# Substitutions in a minibinder against a DeoR-type helix-turn-helix protein

The target is an HTH deoR-type domain-containing protein from Eubacteriales.

Target sequence: MDANWRREAIVEILRQRGKVRAKELAERFQVTRQTIYHDVEVLSLHYDLCTEPGRNGGIYLLNPKRHRRECLSCTQVEVLQQILESLTDERKEIVQSVLDDFSSP

Starting binder sequence: SQSAIRFLRGLLVNLRGQDEAARQEVEGKAAQIAELKRQLAANSDGEESEELEDEIMMEGIAYAIAQRARASIQQRIRSAEQRLAAYLAQ

Backbone model:
Amino acid sequence: MDANWRREAIVEILRQRGKVRAKELAERFQVTRQTIYHDVEVLSLHYDLCTEPGRNGGIYLLNPKRHRRECLSCTQVEVLQQILESLTDERKEIVQSVLDDFSSP
Amino acid sequence: SQSAIRFLRGLLVNLRGQDEAARQEVEGKAAQIAELKRQLAANSDGEESEELEDEIMMEGIAYAIAQRARASIQQRIRSAEQRLAAYLAQ
């Protein structure tokens, strides 16, 4: 079973149902809860994903309407860095802050 | 230049507020994990121990997310401080 397929399905379930427990996902996909915890950790790199412990806890998306966390591509970063070298003063600092806010970690 | 200095000072006030909120989130998650681990260590029921282990794993993920978010804010602070210092040295 392809983990990428399962991770895409998890995201879709979260978008449709909101908060979902790891135990439910493990049963649905016939995997261990440890596998689900790993999937959630991997997904947290790309989505604004939250977890809560306890009876009312679970996994959910902070902004379910947004498909993925938006960030600049490598090409966009390179071009903006080149442009940055020709800027001075406030304009330079504003563009630098955009790079800081939206560059991929 | 004065406009870059003003921009960076405003940015740093905002980022430092974000860092304080992120610090509180990280510390809250760490405290919850410590409490859950104490409860697990005191527990002799195998089914309840499994539930506590799951809660620790879930909160551990939340802790890692919070730490990553804070590290990003701290890097932005360091970068802005270095650039501000450069303008002030001119």

Every structure described here, and every gain, loss or lack of change in binding, is a computational estimate and not a measurement.

## 1. E51->Q and S79->L

The starting binder is the first template, the best design so far against which a new one is compared. Making E51->Q and S79->L in its second helix leaves the modelled interaction about as strong as before. Binder position 51 has no steady contact as either glutamate or glutamine. Leucine at 79 packs against the target's D100, which serine only grazes, but a hydrocarbon probably has little to offer a carboxylate. Neither substitution is kept.

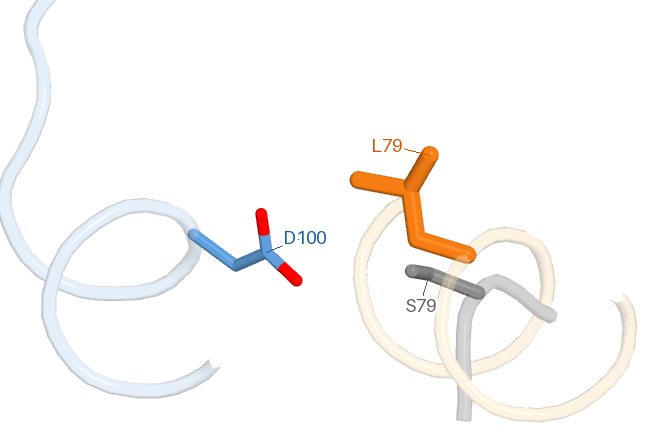
The binder's S79->L beside target D100, with the old side chain in gray, the new one in orange and the target residue in blue. Here and below, any dashes link polar atoms that lie close in one sampled model; the text follows the consensus of the predictions, so the two can differ.

## 2. A62->L and Y87->V

Together, A62->L and Y87->V in helix 2 are predicted to destabilize the complex. In the template, binder A62 just brushes target T51, while binder Y87 lies against target E93 and hydrogen-bonds to it. Valine cannot make that bond, and leucine may fit poorly beside T51. The new design yields no reliable bound structure, so either change could be responsible. The template stands.

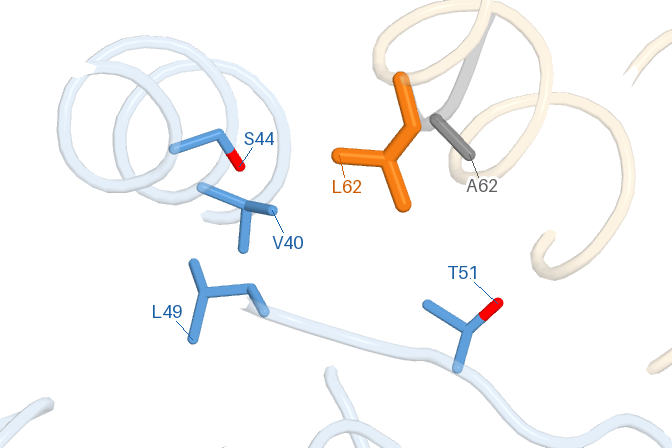
A62->L on the binder, with target residues V40, S44, L49 and T51.

## 3. M58->A and A62->Q

With M58->A and A62->Q, one turn apart on helix 2, the modelled interaction gets stronger. Binder M58 packs against the target's Y37, T51, G58 and I59. Alanine rests on target Y37 and P53 and keeps the backbone hydrogen bond to T51, while the binder's new Q62 adds another hydrogen bond to that threonine.

An amide suits a polar partner, and a smaller residue at 58 may let the helix seat more comfortably, but the two effects cannot be separated. This design becomes the template.

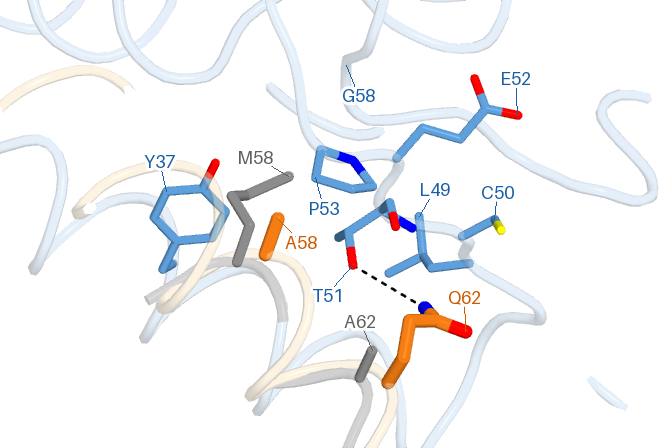
M58->A and A62->Q on the binder, with target Y37, G58 and the stretch from L49 to P53.

## 4. D54->H

D54->H in helix 2 is predicted to destabilize the complex severely. The binder's aspartate forms salt bridges with target R21 and R33, and both hydrogen-bonds to and packs against target Y37. Histidine is bulkier and has no negative charge to offer the arginines, which is the likely reason for the loss. The variant cannot be placed on the target with confidence, and D54 stays.

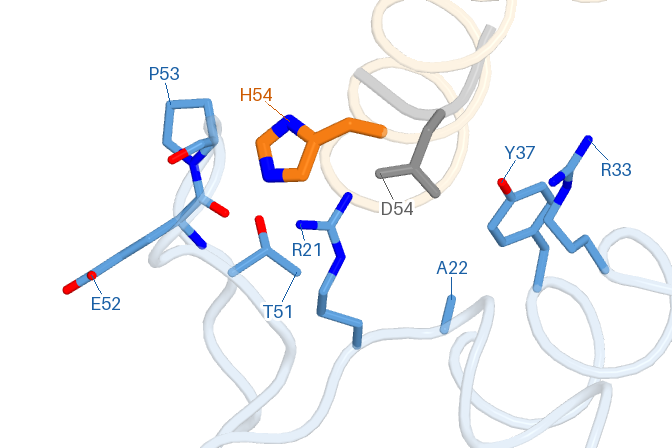
The binder's D54->H among target residues including R21, R33 and Y37.

## 5. M57->L and R83->E

The modelled interaction gets much weaker when M57->L and R83->E are combined in helix 2. Binder M57 lies across target R33, Q34 and Y37. Binder R83 touches target E93 and Q96 and forms a salt bridge with E93.

A glutamate at 83 would be expected to repel E93, and branched leucine may follow the surface less well than flexible methionine. With no dependable structure for the pair, both remain inferences. Neither is carried forward.

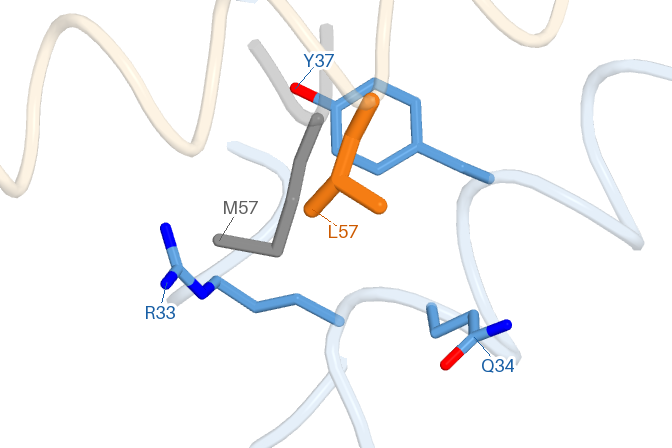
M57->L on the binder, next to target R33, Q34 and Y37.

## 6. A4->L

In helix 1, A4->L makes no appreciable difference to predicted stability. Alanine touches target D89 and makes a backbone hydrogen bond to it. Leucine keeps the touch and reaches target K92, but loses the bond. Nearby, binder S1, S3 and F7 give up contacts with target D89, E90 and S97, respectively. The gain and losses appear to cancel, and the template keeps A4.

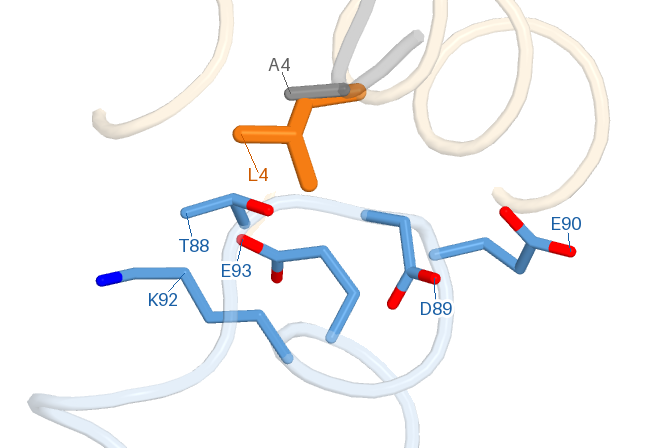
The binder's A4->L with target T88, D89, E90, K92 and E93.

## 7. S3->N

The neighboring substitution S3->N is predicted to be neutral. Serine and asparagine are both small and polar, and each rests against target E90. Binder S1 loses a hydrogen bond to target D89 at no evident cost, suggesting that this bond at the tip of the chain contributes little. The template is unchanged.

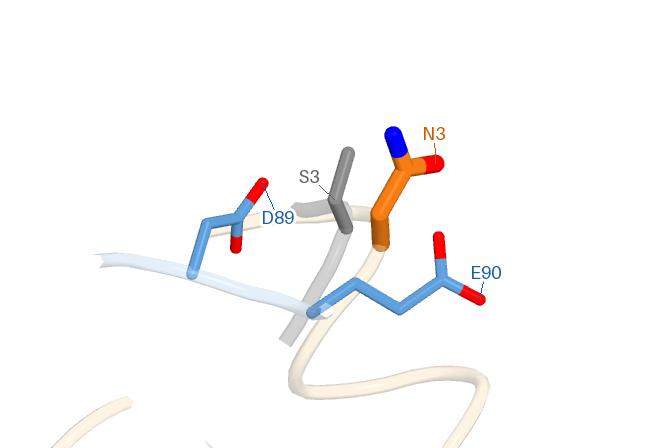
S3->N on the binder, beside target D89 and E90.

## 8. E50->Q

E50->Q in helix 2 weakens the modelled interaction. Binder E50 has a backbone hydrogen bond with target R33, whereas glutamine holds no steady contact, and binder M57 also loses its packing on R33. The two side chains are nearly the same shape, so the missing charge is a plausible cause: an acid may help draw this part of the helix toward the target's arginines even without a direct salt bridge. E50 is retained.

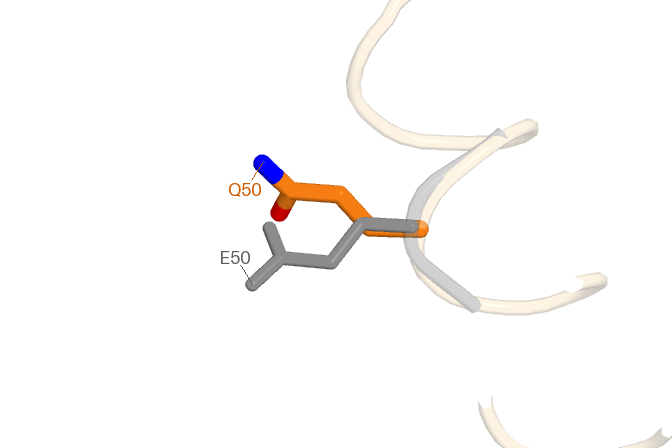
E50->Q with the old binder superimposed on the new pose, and no target residue near enough to draw.

## 9. A58->L and R83->E

Pairing A58->L with R83->E is predicted to destabilize the complex. In the template, binder A58 fits against target Y37 and P53 with a backbone hydrogen bond to T51, and binder R83 pairs with target E93. No trustworthy pose emerges for the variant. The charge reversal is shared with design 5, which makes it a suspect, although leucine at 58 may also matter. Both substitutions are dropped.

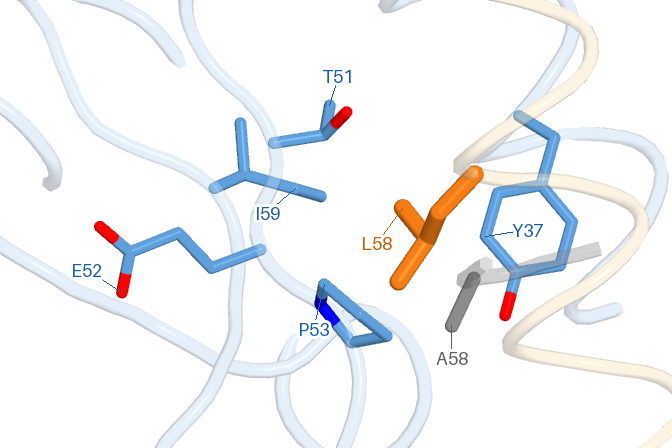
The binder's A58->L with target Y37, T51, E52, P53 and I59.

## 10. A58->I

On its own, A58->I leaves predicted stability about where it was. Isoleucine packs against target Y37, T51 and I59 but lacks alanine's backbone hydrogen bond to T51.

The surroundings adjust. Binder E59 gains a hydrogen bond to the backbone of target T51, and binder E51 meets target R21. Meanwhile binder M57 leaves target R33 and Q34, and binder I61 leaves T51. The extra bulk seems to trade one set of contacts for another, and A58 stays.

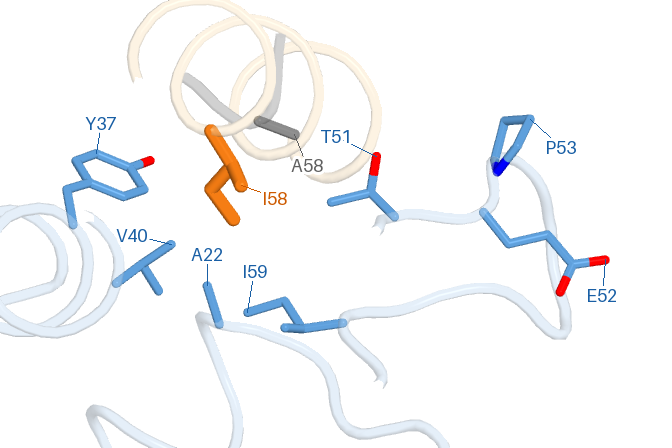
A58->I on the binder, among target residues including Y37, T51, P53 and I59.

## 11. L11->R

L11->R in helix 1 is predicted to stabilize the complex. Leucine has no lasting contact with the target, but the longer arginine lies against target S97 and forms a salt bridge with D101. Binder R76 now packs on D101 too, and binder S79 hydrogen-bonds to target D100.

A positive charge suits this acidic target helix. It apparently outweighs the loss of binder S1's hydrogen bond to target D89 and binder A58's contact with target P53. This design is the new template.

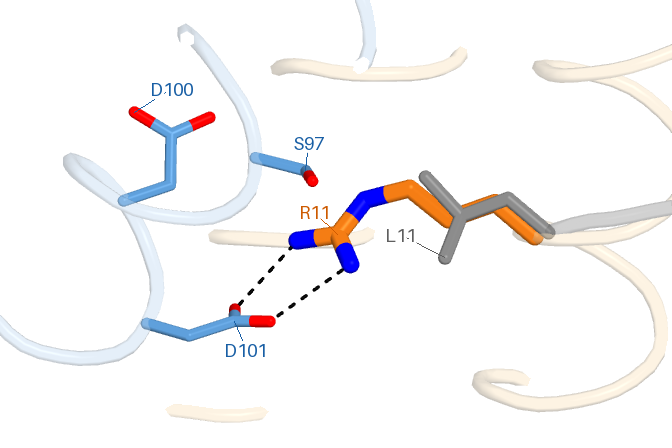
The binder's L11->R with target S97, D100 and D101.

## 12. S79->Y

The modelled interaction holds steady with S79->Y in helix 2. Serine's hydrogen bond to target D100 gives way to tyrosine packing on the same residue. Elsewhere, binder E53 gains a salt bridge with target R33 and binder A58 regains target P53, while binder Q62 loses touch with target C50. As with leucine in design 1, more uncharged bulk beside D100 seems to bring no net benefit. The substitution is not kept.

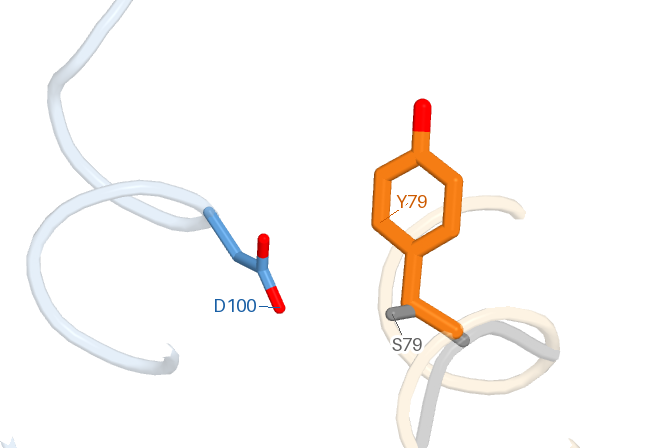
S79->Y on the binder, beside target D100.

## 13. I61->V

Shortening a helix 2 side chain with I61->V makes the modelled interaction stronger. Isoleucine contacts target Y37, E41 and T51, and valine keeps Y37 and E41. Binder A64 now reaches E41, and binder E47 and E53 form salt bridges with target R55 and R33, respectively, though binder Q62 slips off target C50.

Valine itself gains no partner, so the benefit may be indirect, with one carbon fewer letting the helix settle along the target. The template now includes V61.

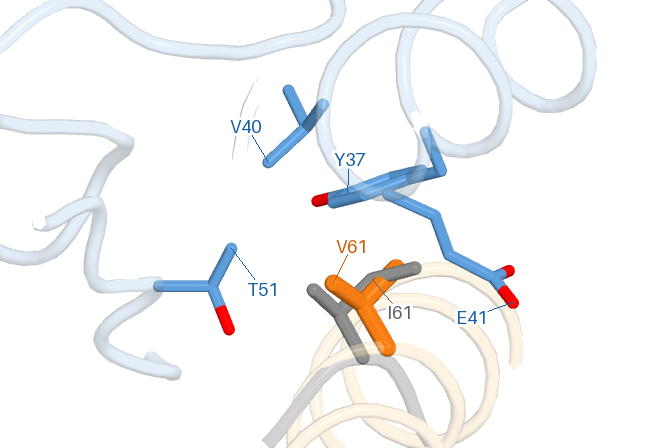
The binder's I61->V with target Y37, V40, E41 and T51.

## 14. A58->F

A58->F is predicted to destabilize the complex greatly. The ring packs against target Y37, V40, C50 and T51, where alanine packs only on Y37, but the backbone hydrogen bond to T51 disappears. So do binder E50's bond with target R33 and binder E51's salt bridge with target R21, although binder R68 gains a bridge to target E41.

Isoleucine also lost the T51 bond, without penalty, so that loss alone is an unlikely explanation. The large, rigid ring more probably disturbs how the helix sits. A58 remains.

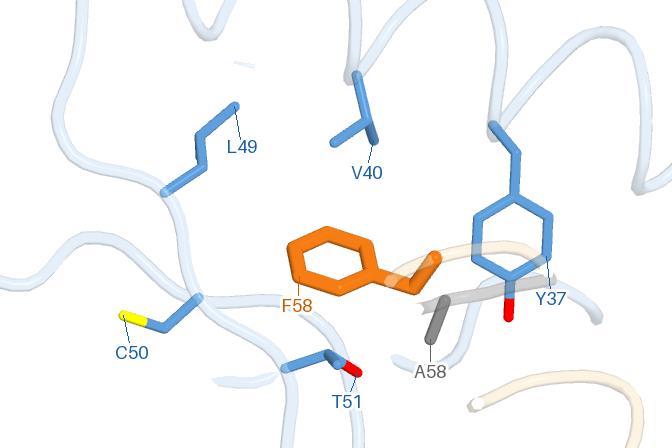
A58->F on the binder, with target Y37, V40, L49, C50 and T51.

## 15. E55->D

Predicted stability is essentially unchanged by E55->D in helix 2. Both acids rest on target P53, and the shorter aspartate adds a hydrogen bond to the backbone of target G54. Binder A58 gains packing on target T51 and P53. Against this, binder E47 and E51 lose their salt bridges with target R55 and R21, which may offset the closer fit. The template keeps E55.

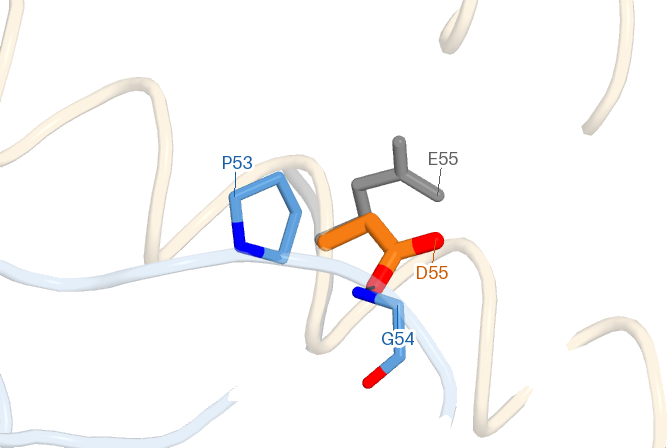
The binder's E55->D beside target P53 and G54.

## 16. D54->E and E55->T

Combining D54->E with E55->T neither strengthens nor weakens the modelled interaction appreciably. Glutamate at 54 keeps the salt bridge with target R33 and the contacts with Y37, but not the bridge to R21. Threonine at 55 still touches target P53. Binder A58 gains packing, while binder E50, E51 and E53 lose polar contacts with the target's arginines.

Set beside the histidine of design 4, this suggests that charge matters more than exact length at 54. Neither substitution is adopted.

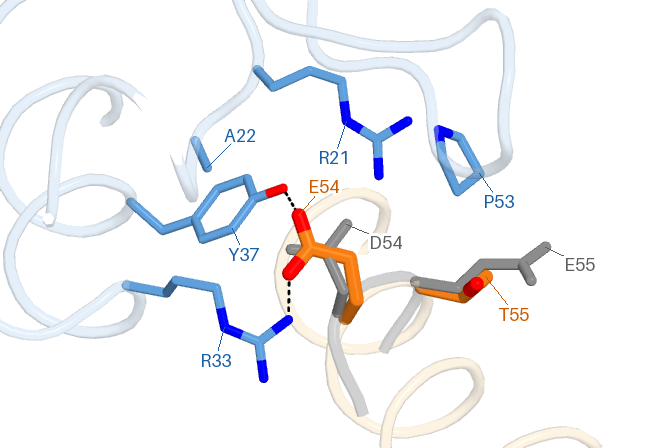
D54->E and E55->T on the binder, with target R21, A22, R33, Y37 and P53.

## 17. A64->G

A64->G in helix 2 has little predicted effect on the complex. Removing the methyl group ends the contact with target E41, and binder R68 loses its hydrogen bond to the backbone of target S44. Glycine also tends to loosen helices, so these changes do not readily explain the neutral result, unless all are minor here. A64 stays in the template.

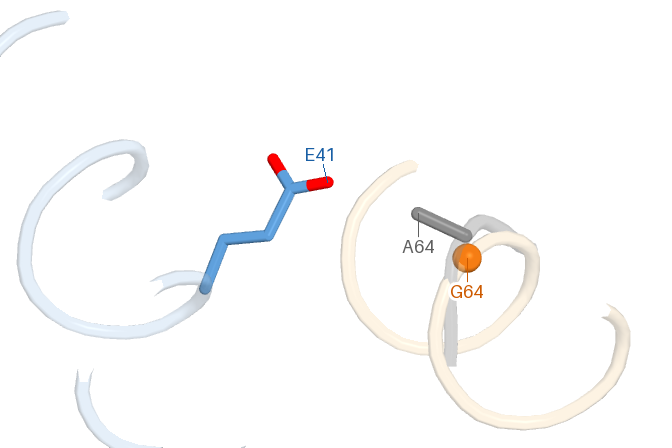
The binder's A64->G next to target E41.

## 18. I65->F and R83->T

With I65->F and R83->T in helix 2, the modelled interaction gets far weaker. Phenylalanine rests on target S44 as isoleucine does, but nearby binder A64 loses target E41, and binder R68 loses its bond to the S44 backbone. Threonine at 83 hardly reaches target E93, giving up arginine's salt bridge there and its contact with Q96.

Each design that removes R83 has fared worse, which points toward that arginine, but none changes it alone. Crowding by the ring could contribute too. The template stands.

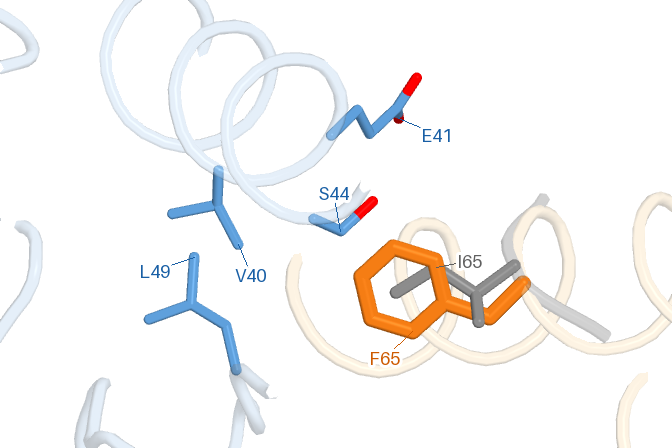
I65->F on the binder, with target V40, E41, S44 and L49.

## 19. E55->S and S79->K

E55->S and S79->K, far apart on helix 2, are together predicted to stabilize the complex. Serine at 55 stays against target P53 and hydrogen-bonds to the backbone of G54. Lysine at 79 replaces a hydrogen bond to target D100 with a salt bridge. Binder E48 also pairs with target R55, and binder A58 gains target T51 and P53.

Aspartate at 55 made a similar G54 bond with no net gain, so the lysine is an appealing explanation, but neither substitution is tested alone. Both are carried forward.

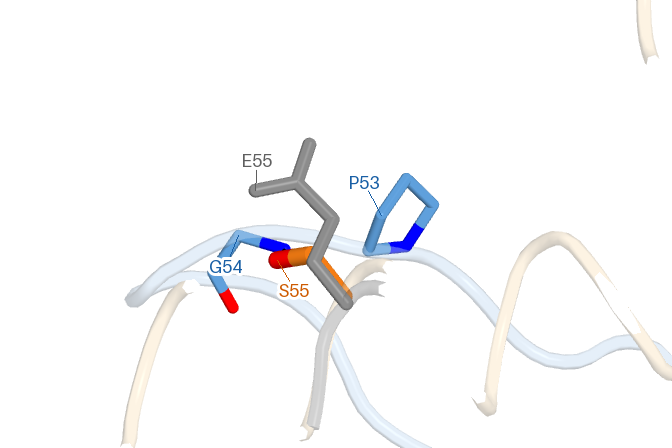
The binder's E55->S beside target P53 and G54.

## The resulting binder

Design 19 is the best overall. It carries L11->R, E55->S, M58->A, I61->V, A62->Q and S79->K. Its modelled interaction is far stronger than that of the starting binder, and its interface is predicted with confidence.

Final binder sequence: SQSAIRFLRGRLVNLRGQDEAARQEVEGKAAQIAELKRQLAANSDGEESEELEDSIMAEGVQYAIAQRARASIQQRIRKAEQRLAAYLAQ

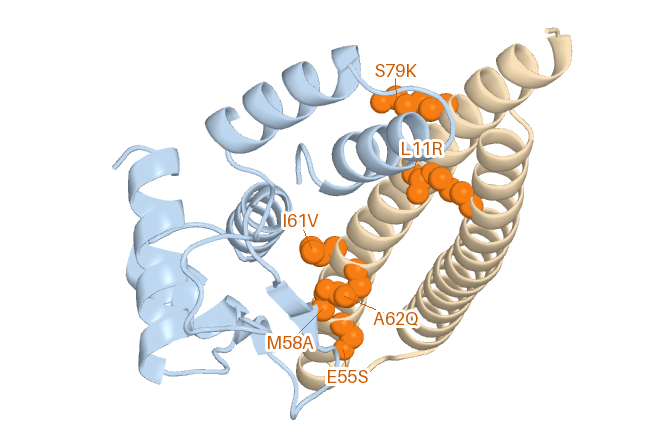
The whole final complex, with the target in pale blue, the binder in pale orange and the side chains that differ from the start as orange spheres.

## What this target wants from a binder

The predictions favor a binder that complements two oppositely charged regions. Facing the target's R21, R33 and R55, it should be acidic. Binder position 54 is central, accepting aspartate or glutamate and also engaging target Y37. Binder E50 is worth keeping, and E48, E51 and E53 supply further salt bridges.

Facing the target's E93, D100 and D101, the favored side chains are long and basic: binder R11, R76, K79 and R83, of which only R11 is tested in isolation. Binder F7, L8 and Y87 pack around target E93 alongside them.

Between these regions, against target Y37 and T51 through G54, the best models use compact residues: serine at binder position 55, alanine at 58 and valine at 61. Binder M57 packs beside them, and a glutamine at 62 hydrogen-bonds to target T51.

The predictions argue against removing the binder's negative charge at 50 or 54, placing an aromatic ring at 58 and, less certainly, replacing R83. Extra uncharged bulk at 4 or 79 is tolerated but brings no predicted gain.